# Mutating a minibinder against an anti-sigma factor antagonist

The target was an anti-sigma factor antagonist from Acidobacteriota.

Target sequence: MKFDVLEKGDVTVIQLSGRITLGSGDVKLRDKLVEELEKGKKKIVLDLGEVSFMDSAGLGELVAAYTSAKRHGAQVKLSNLTKKIDDLLDITRLSSVFETYNSTDEAVKSFKG

Starting binder sequence: QDLFNLTPKQMAAFMDAFMDAFYNKEDDDDDDDDEYREILRIFLRFLESPEGRRRFLRFLESL

A model of the two together, with the target as the first chain:
């Protein structure tokens, strides 16, 4: 899984790409997010537009990211979900855990900043 | 079929079956949705309760 980080004002956008699967890569989403939180980032958007597949471990990564952000007093929002991933979050009832937006721009604007 | 009585290993097996069905339902456009519909019914019933939701989240975090 690959991550690109960019800043839009005081909002940090983390763009995920690839497959979020069990046993993928050295760097996990939860570790990448903690890295940003330790830099003092408080407003995080996870852009999932290039994520095409997610298994149970991938869902676990999202939950761990949310839990870590909450522990650091930060907000995490999701954007740009594909239809399939959006349906997956809905069916697994994780849509109630996350604020989701149709676009990264909308997610960034939701912070009023 | 009740997910509250499953061990973590059995829960993982259920989620494997659910993911297979979820990702394959659109590739098979016939009336083979009985298995998916049954798996979905069991899963949604489990998630209706706060305890079910807590156990599911705990399971996910353990992965």
């Amino acid at each position: 899984m690959k991550f690109d980080v960019l800043e839009k004002g005081d909002v940090t956008v983390i763009q995920l790409s690839g497959r979020i699967t069990l046993g993928s890569g050295d760097v996990k989403l939860r570790d990448k997010l903690v890295e940003e939180l330790e830099k003092g980032k408080k407003k995080i958007v996870l852009d999932l537009g290039e994520v095409s597949f997610m298994d149970s471990a991938g869902l676990g990564e999202l939950v761990a990211a949310y839990t870590s952000a909450k522990r650091h007093g930060a907000q995490v929002k999701l954007s740009n979900l594909t239809k399939k991933i959006d349906d997956l979050l809905d069916i697994t009832r994780l849509s109630s855990v996350f604020e989701t937006y149709n676009s990264t721009d909308e997610a960034v604007k939701s912070f009023k900043g | 079929q009740d997910l509250f009585n499953l061990t973590p290993k059995q829960m993982a097996a259920f989620m494997d079956a659910f993911m297979d069905a979820f990702y394959n339902k659109e590739d098979d456009d016939d009336d083979d949705d009985d298995e998916y519909r049954e798996i979905l019914r069991i899963f949604l019933r489990f998630l209706e309760s706060p305890e079910g939701r807590r156990r599911f989240l705990r399971f996910l975090e353990s992965l």

All structures and binding effects described here were predicted by computation, and none was measured.

1. The first round changed binder Leu47 to Phe and Glu61 to Asp. Leu47, in helix 2, lay against target Thr92 and Arg93, while Glu61, in helix 3, touched target Val63 and hydrogen-bonded to Thr67. The variant ranked worse than the starting design and could not be placed reliably on the target. The ring may have been too bulky, or the shorter acid unable to reach Thr67.

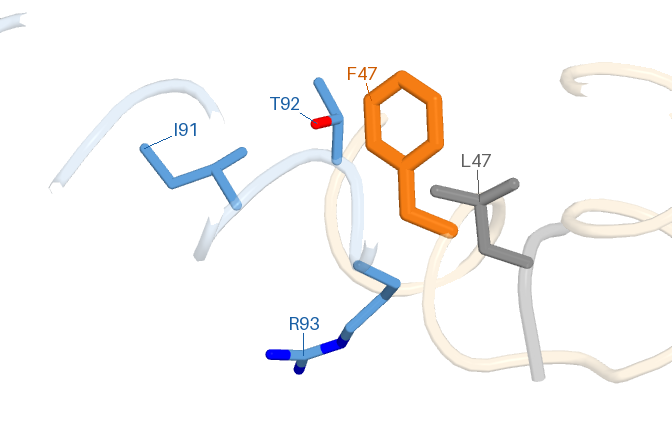
Binder Leu47 to Phe near target Ile91, Thr92 and Arg93, with the old side chain in gray, the new one in orange and target residues in blue. Only one of the repeated predictions is pictured each time, with dashes for its possible hydrogen bonds; the text goes by what most predictions agree on, which may be fewer bonds.

2. Binder Met19 was changed to Ser and Leu40 to Ile. From helix 1, Met19 contacted target Asp55, Leu59 and Leu88; Leu40, in helix 2, grazed target Ile91. The result was a large predicted loss, with no dependable model of the complex. Losing methionine's long nonpolar chain seemed the likelier cause, although the mutations were not separated.

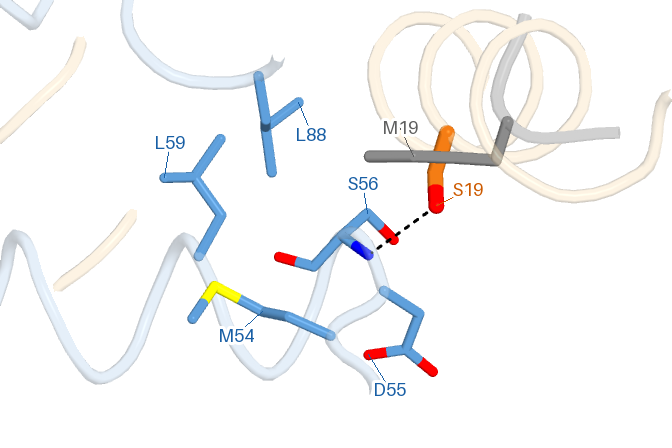
Binder Met19 to Ser, with target Met54, Asp55, Ser56, Leu59 and Leu88.

3. This round paired binder Tyr36 to Ala with Leu60 to Pro. Tyr36, in helix 2, brushed target Ile91, and Leu60, in helix 3, rested on target Ser56, Leu59 and Leu94. Predicted binding was reduced, and the binder's placement became uncertain. Proline lacks the backbone NH needed for helical hydrogen bonding, so it may have distorted helix 3.

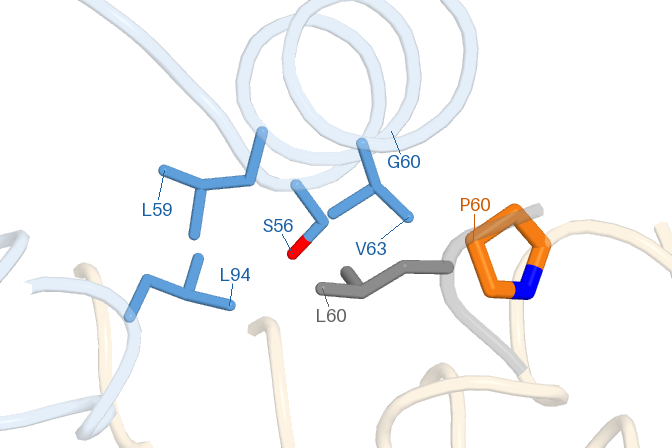
Binder Leu60 to Pro, overlaid on the earlier pose beside target Ser56, Leu59, Val63 and Leu94.

4. Binder Tyr23 was mutated to Thr and Glu26 to Gln. Tyr23, in helix 1, lay against target Phe53 and Lys84 and hydrogen-bonded to the Met54 backbone; Glu26, in the following loop, formed a salt bridge with target Lys84. The pair was inferior by the score and gave no reliable bound structure. Removal of either the ring or the charge could have been responsible.

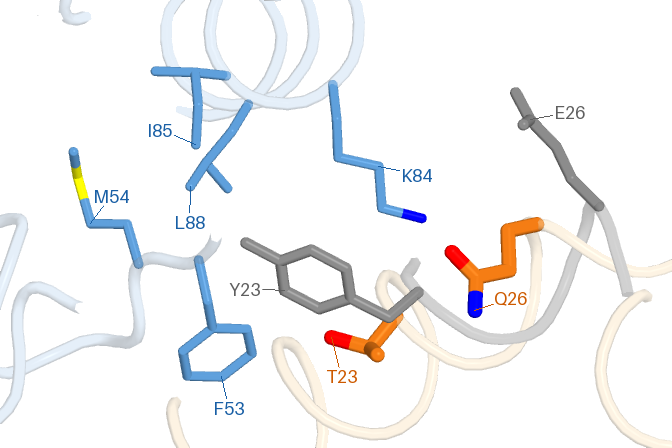
Binder Tyr23 to Thr and Glu26 to Gln, near target Phe53, Met54 and Lys84.

5. A single mutation took binder Phe22 to Gln in helix 1. The phenylalanine sat among target Lys84, Asp87, Leu88 and Ile91, and its backbone hydrogen-bonded to Lys84. The variant ranked far worse than the start. No trustworthy pose emerged, but a polar amide was probably a poor substitute for a ring covering leucine and isoleucine.

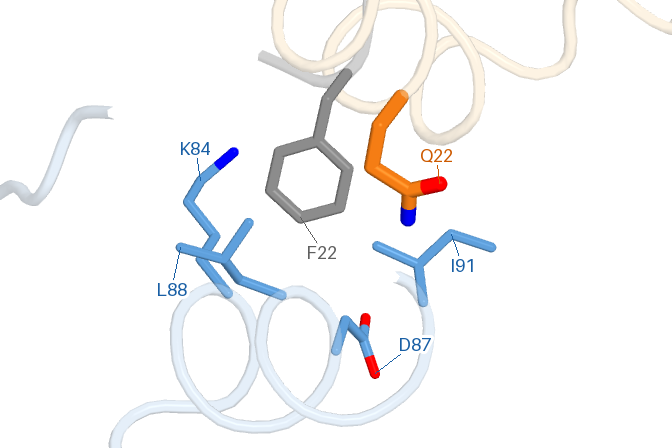
Binder Phe22 to Gln, with target Lys84, Asp87, Leu88 and Ile91.

6. Still on the starting binder, Met19, which touched target Asp55, Leu59 and Leu88, was changed to Ile. Predicted binding was essentially unchanged, and the mutation was not kept. Isoleucine retained only the Asp55 contact, while binder Leu40, Phe56 and Leu60 gained contacts with target Ile91, Leu94 and Gly60, respectively. These may have offset the local loss.

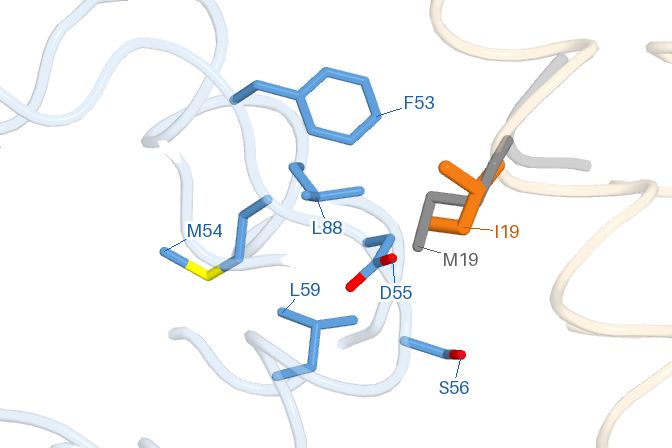
Binder Met19 to Ile, near target Phe53, Asp55, Leu59 and Leu88.

7. Binder Leu6 was changed to Ala and Tyr23 to Phe. Leu6, in a loop, had no lasting contact with the target, whereas Tyr23 touched target Phe53 and Lys84 and hydrogen-bonded to the Met54 backbone. The variant ranked better and became the best design so far. Ala6 stayed out of contact. Phe23 gave up the hydrogen bond but nestled among target Phe53, Met54, Lys84, Ile85 and Leu88, and binder Asp16 gained a hydrogen bond to target Ser56. A hydroxyl is costly to bury, and removing it plausibly let the ring settle into this largely nonpolar site, though a contribution from Ala6 could not be excluded.

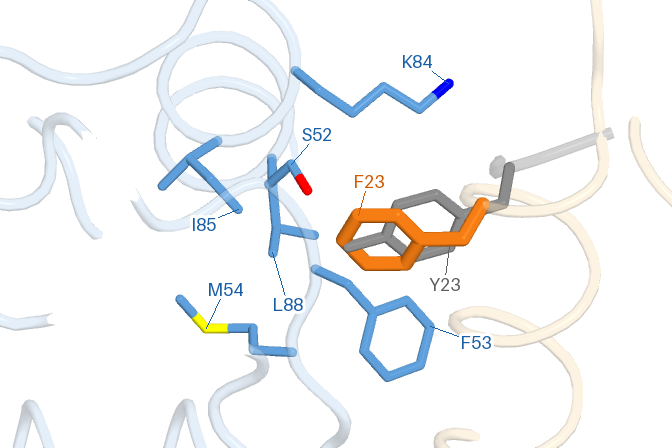
Binder Tyr23 to Phe, with target Phe53, Met54, Lys84, Ile85 and Leu88.

8. The next mutations were binder Ala12 to Lys in helix 1 and Leu44 to Lys in helix 2. Ala12 made no persistent contact, and Leu44 only skimmed target Ile91 and Arg93. Predicted binding improved, and both lysines were carried forward. Lys12 lightly touched target Ser56, Lys44 had no regular partner, and the backbone of binder Leu63 lost a hydrogen bond to target Arg30. These contacts did not explain the gain.

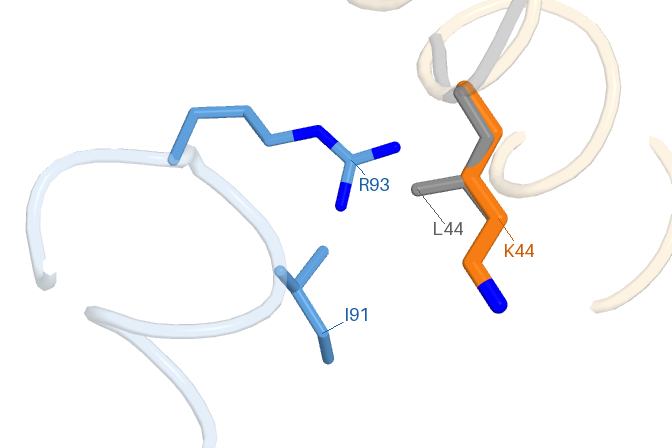
Binder Leu44 to Lys, near target Ile91 and Arg93.

9. Binder Met19 was mutated to Ala and Leu40 to Glu. Met19 now contacted target Met54, Asp55, Ser56 and Leu88, while Leu40 grazed target Ile91. This produced a predicted loss against the best design so far. Ala19 reached only Asp55, Glu40 still grazed Ile91, and binder Asp16 came near the like-charged target Asp55. Alanine was probably too small to fill the site, as serine may have been, but the added acid could also have mattered.

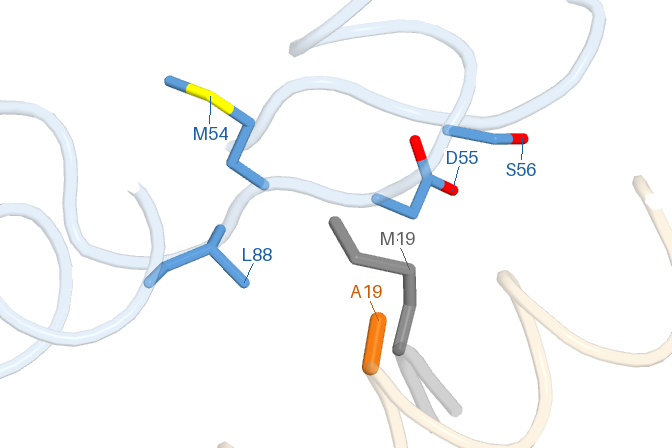
Binder Met19 to Ala, with target Met54, Asp55, Ser56 and Leu88.

10. In helix 3, binder Leu57 was changed to Trp. By this stage the leucine made only a glancing contact with target Leu94. The variant was superior by the score and became the best design so far. Trp57 spread across target Val63, Tyr66, Leu94 and Val97, suggesting that the broad indole covered a hydrophobic patch that leucine had left largely unused. The predicted gain came despite binder Arg53 approaching the like-charged target Arg93.

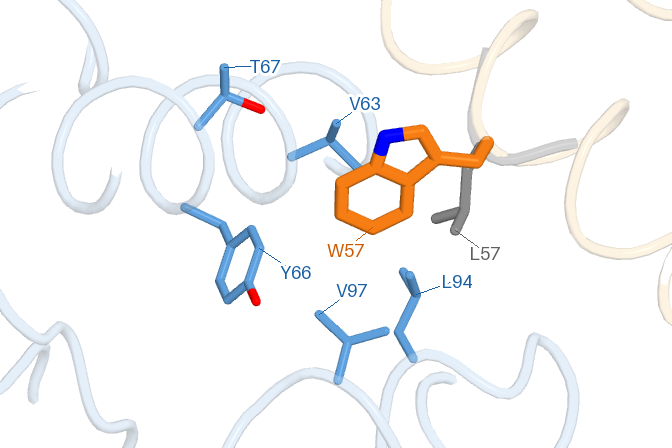
Binder Leu57 to Trp, with target Val63, Tyr66, Thr67, Leu94 and Val97.

11. This round combined binder Phe18 to Leu with Phe56 to Asp. Phe18, in helix 1, leaned on target Leu88 and Ile91, and Phe56, in helix 3, on target Thr92. Predicted binding was greatly reduced, leaving no credible bound arrangement. Placing a carboxylate where a ring had packed was a plausible cause, since charged groups resist losing their water, but neither mutation was tried alone.

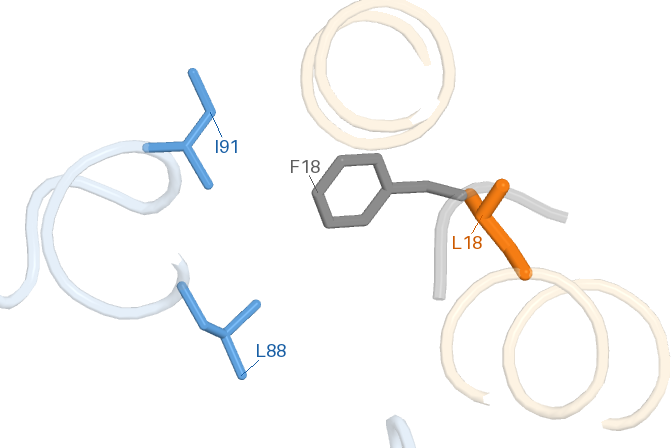
Binder Phe18 to Leu, beside target Leu88 and Ile91.

12. Binder Met19 to Ile and Phe22 to Gln were made together. Met19 touched target Met54, Asp55, Ser56, Leu59 and Leu88, and Phe22 touched target Lys84, Asp87, Leu88 and Ile91. The variant ranked far worse. Ile19 still met target Phe53, Asp55, Ser56 and Leu88, but Gln22 scarcely reached the ring's former partners. Given the single mutations in rounds 5 and 6, the glutamine probably caused most of the loss.

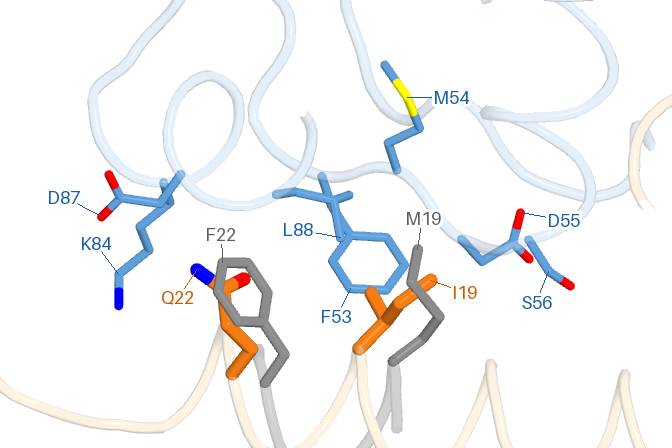
Binder Met19 to Ile and Phe22 to Gln, near target Phe53, Asp55, Lys84, Asp87 and Leu88.

13. Binder Gln10 to Glu accompanied Met19 to Ile. Gln10, in helix 1, had no stable target contact, while Met19 lay against target Met54 through Ser56, Leu59 and Leu88. The variant ranked about level with the best design so far and was not adopted. Glu10 found no partner, and Ile19 touched target Phe53, Asp55 and Leu88. Another sizeable nonpolar residue could apparently stand in for methionine.

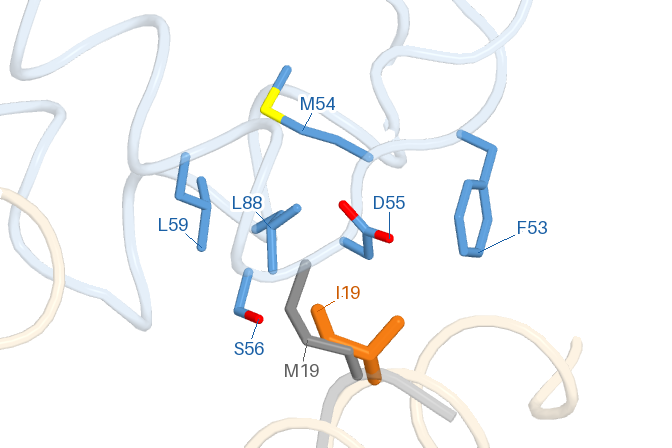
Binder Met19 to Ile, with target Phe53, Met54, Asp55, Ser56, Leu59 and Leu88.

14. Binder Phe22, seated against target Lys84, Asp87, Leu88 and Ile91, was changed to Lys. A large predicted loss followed. Lys22 formed a salt bridge with target Asp87 but lost the ring's packing and the backbone hydrogen bond to Lys84. The ion pair seemingly could not repay the loss of nonpolar contact.

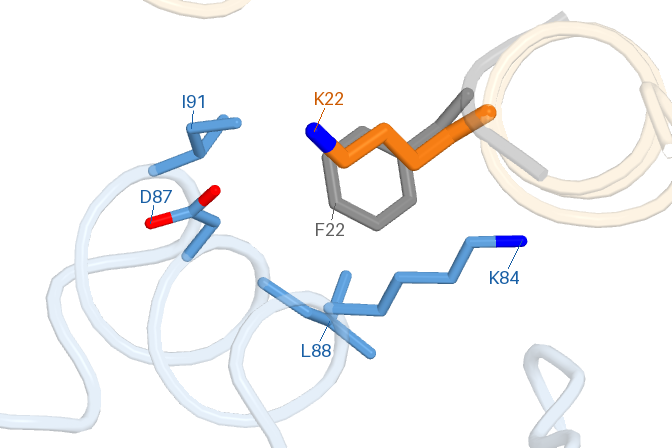
Binder Phe22 to Lys, with target Lys84, Asp87, Leu88 and Ile91.

15. Binder Asn5 was changed to Arg and Met19 to Ile. Asn5, in a loop, did not consistently meet the target; Met19 contacted target Met54 through Serine 56, Leu59 and Leu88. Predicted binding was about the same, and neither mutation was retained. Arg5 remained uninvolved, and Ile19 touched target Phe53 and Asp55. Isoleucine again seemed an adequate filler that offered no advantage.

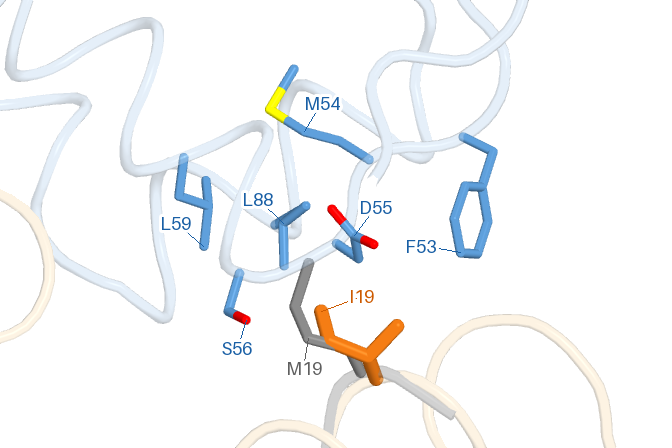
Binder Met19 to Ile, beside target Phe53, Asp55, Leu59 and Leu88.

16. The mutations here were binder Phe18 to Leu and Phe22 to Gln. Both rings rested on target Leu88 and Ile91, and Phe22 also met Lys84 and Asp87. The variant was inferior by the score. Leu18 fell out of regular contact and Gln22 only brushed the target, probably leaving that nonpolar surface poorly covered. The loss was no greater than in other Gln22 variants, so the separate cost of Leu18 remained unclear.

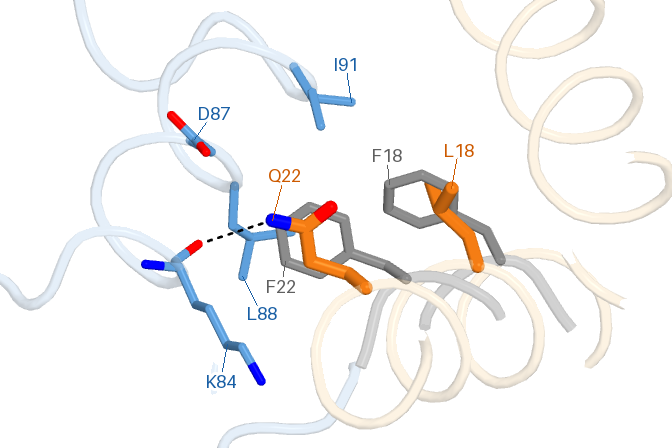
Binder Phe22 to Gln and Phe18 to Leu, with target Lys84, Asp87, Leu88 and Ile91.

17. Binder Glu51, a helix 3 residue without a lasting target contact, was mutated to Arg. There was no clear predicted gain or loss, and glutamate was kept. Arg51 did not engage the target either, so the charge reversal was presumably too remote to matter.

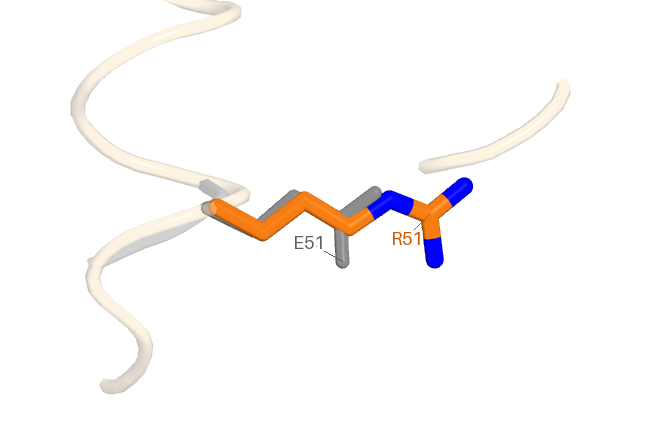
Binder Glu51 to Arg, with no target residue near enough to be drawn.

18. Binder Asn5 to Arg was paired with Phe22 to Gln. Asn5 had no regular partner, while Phe22 lay among target Lys84, Asp87, Leu88 and Ile91. The design ranked worse. Arg5 again stayed clear, and Gln22 hydrogen-bonded to the backbone of target Lys84 without reproducing the ring's packing. As with lysine, a polar interaction appeared to be insufficient compensation.

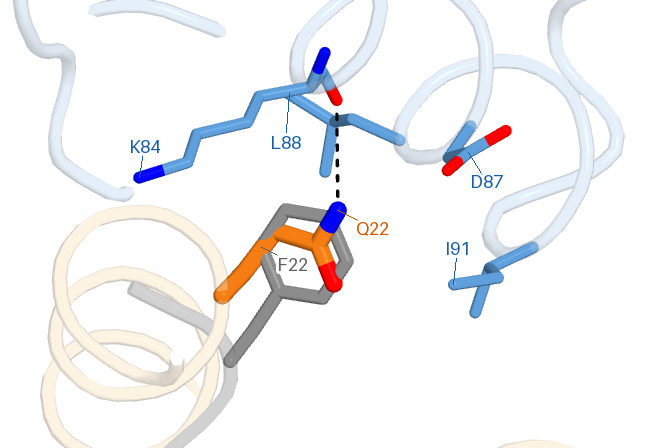
Binder Phe22 to Gln, beside target Lys84, Asp87, Leu88 and Ile91.

19. In helix 2, binder Leu40 was changed to Tyr and Leu47 to Arg. Leu40 now rested on target Ile91, and Leu47 on target Thr92 and Arg93. Predicted binding was sharply reduced, and the complex could not be modelled with confidence. Arg47 may have been repelled by target Arg93, or the larger side chains may have crowded the interface.

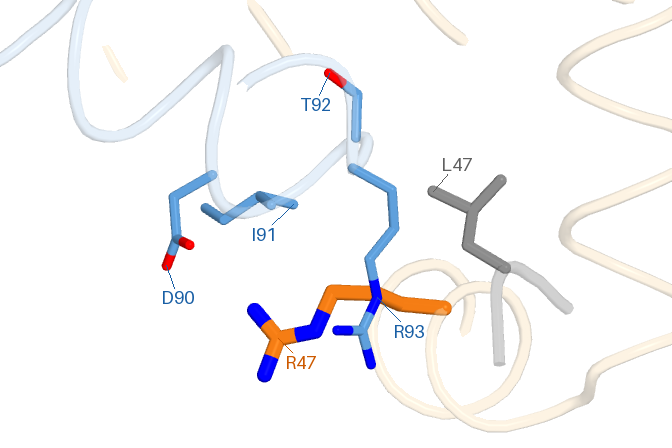
Binder Leu47 to Arg, with target Asp90, Ile91, Thr92 and Arg93.

The best design overall came from round 10 and carried Leu6 to Ala, Ala12 to Lys, Tyr23 to Phe, Leu44 to Lys and Leu57 to Trp. It ranked far better than the start, and its interface was predicted with moderate confidence.

Final binder sequence: QDLFNATPKQMKAFMDAFMDAFFNKEDDDDDDDDEYREILRIFKRFLESPEGRRRFWRFLESL

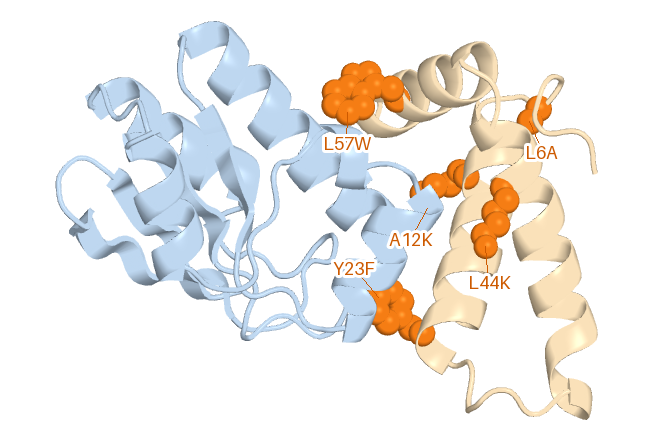
The final complex, with the target in pale blue, the binder in pale orange and side chains that differ from the start as orange spheres.

The predictions favored a binder that covered this target's nonpolar surface with large hydrophobic side chains. The clearest case was binder Phe22, against target Leu88 and Ile91: every variant with Gln or Lys there ranked lower, even when it formed a new hydrogen bond or salt bridge. Binder position 57 favored Trp over Leu, spanning target Val63, Tyr66, Leu94 and Val97. Binder position 19 accepted Met or Ile about equally, and a paired mutation suggested Phe over Tyr at position 23, beside target Phe53, Ile85 and Leu88.

Binder Phe18, Leu40, Phe43, Leu47, Phe56 and Leu60 extended the modelled hydrophobic face along target Leu88 to Leu94, although none was mutated alone. On the weaker evidence of paired mutations, the predictions argued against small residues at binder positions 19 and 23, Phe or Arg at 47, an acid at 56 and proline at 60. Changes of charge at binder positions 5, 10 and 51, away from the target, offered no evident benefit. Above all, the predictions favored keeping the aromatic packing over trading it for polar contacts.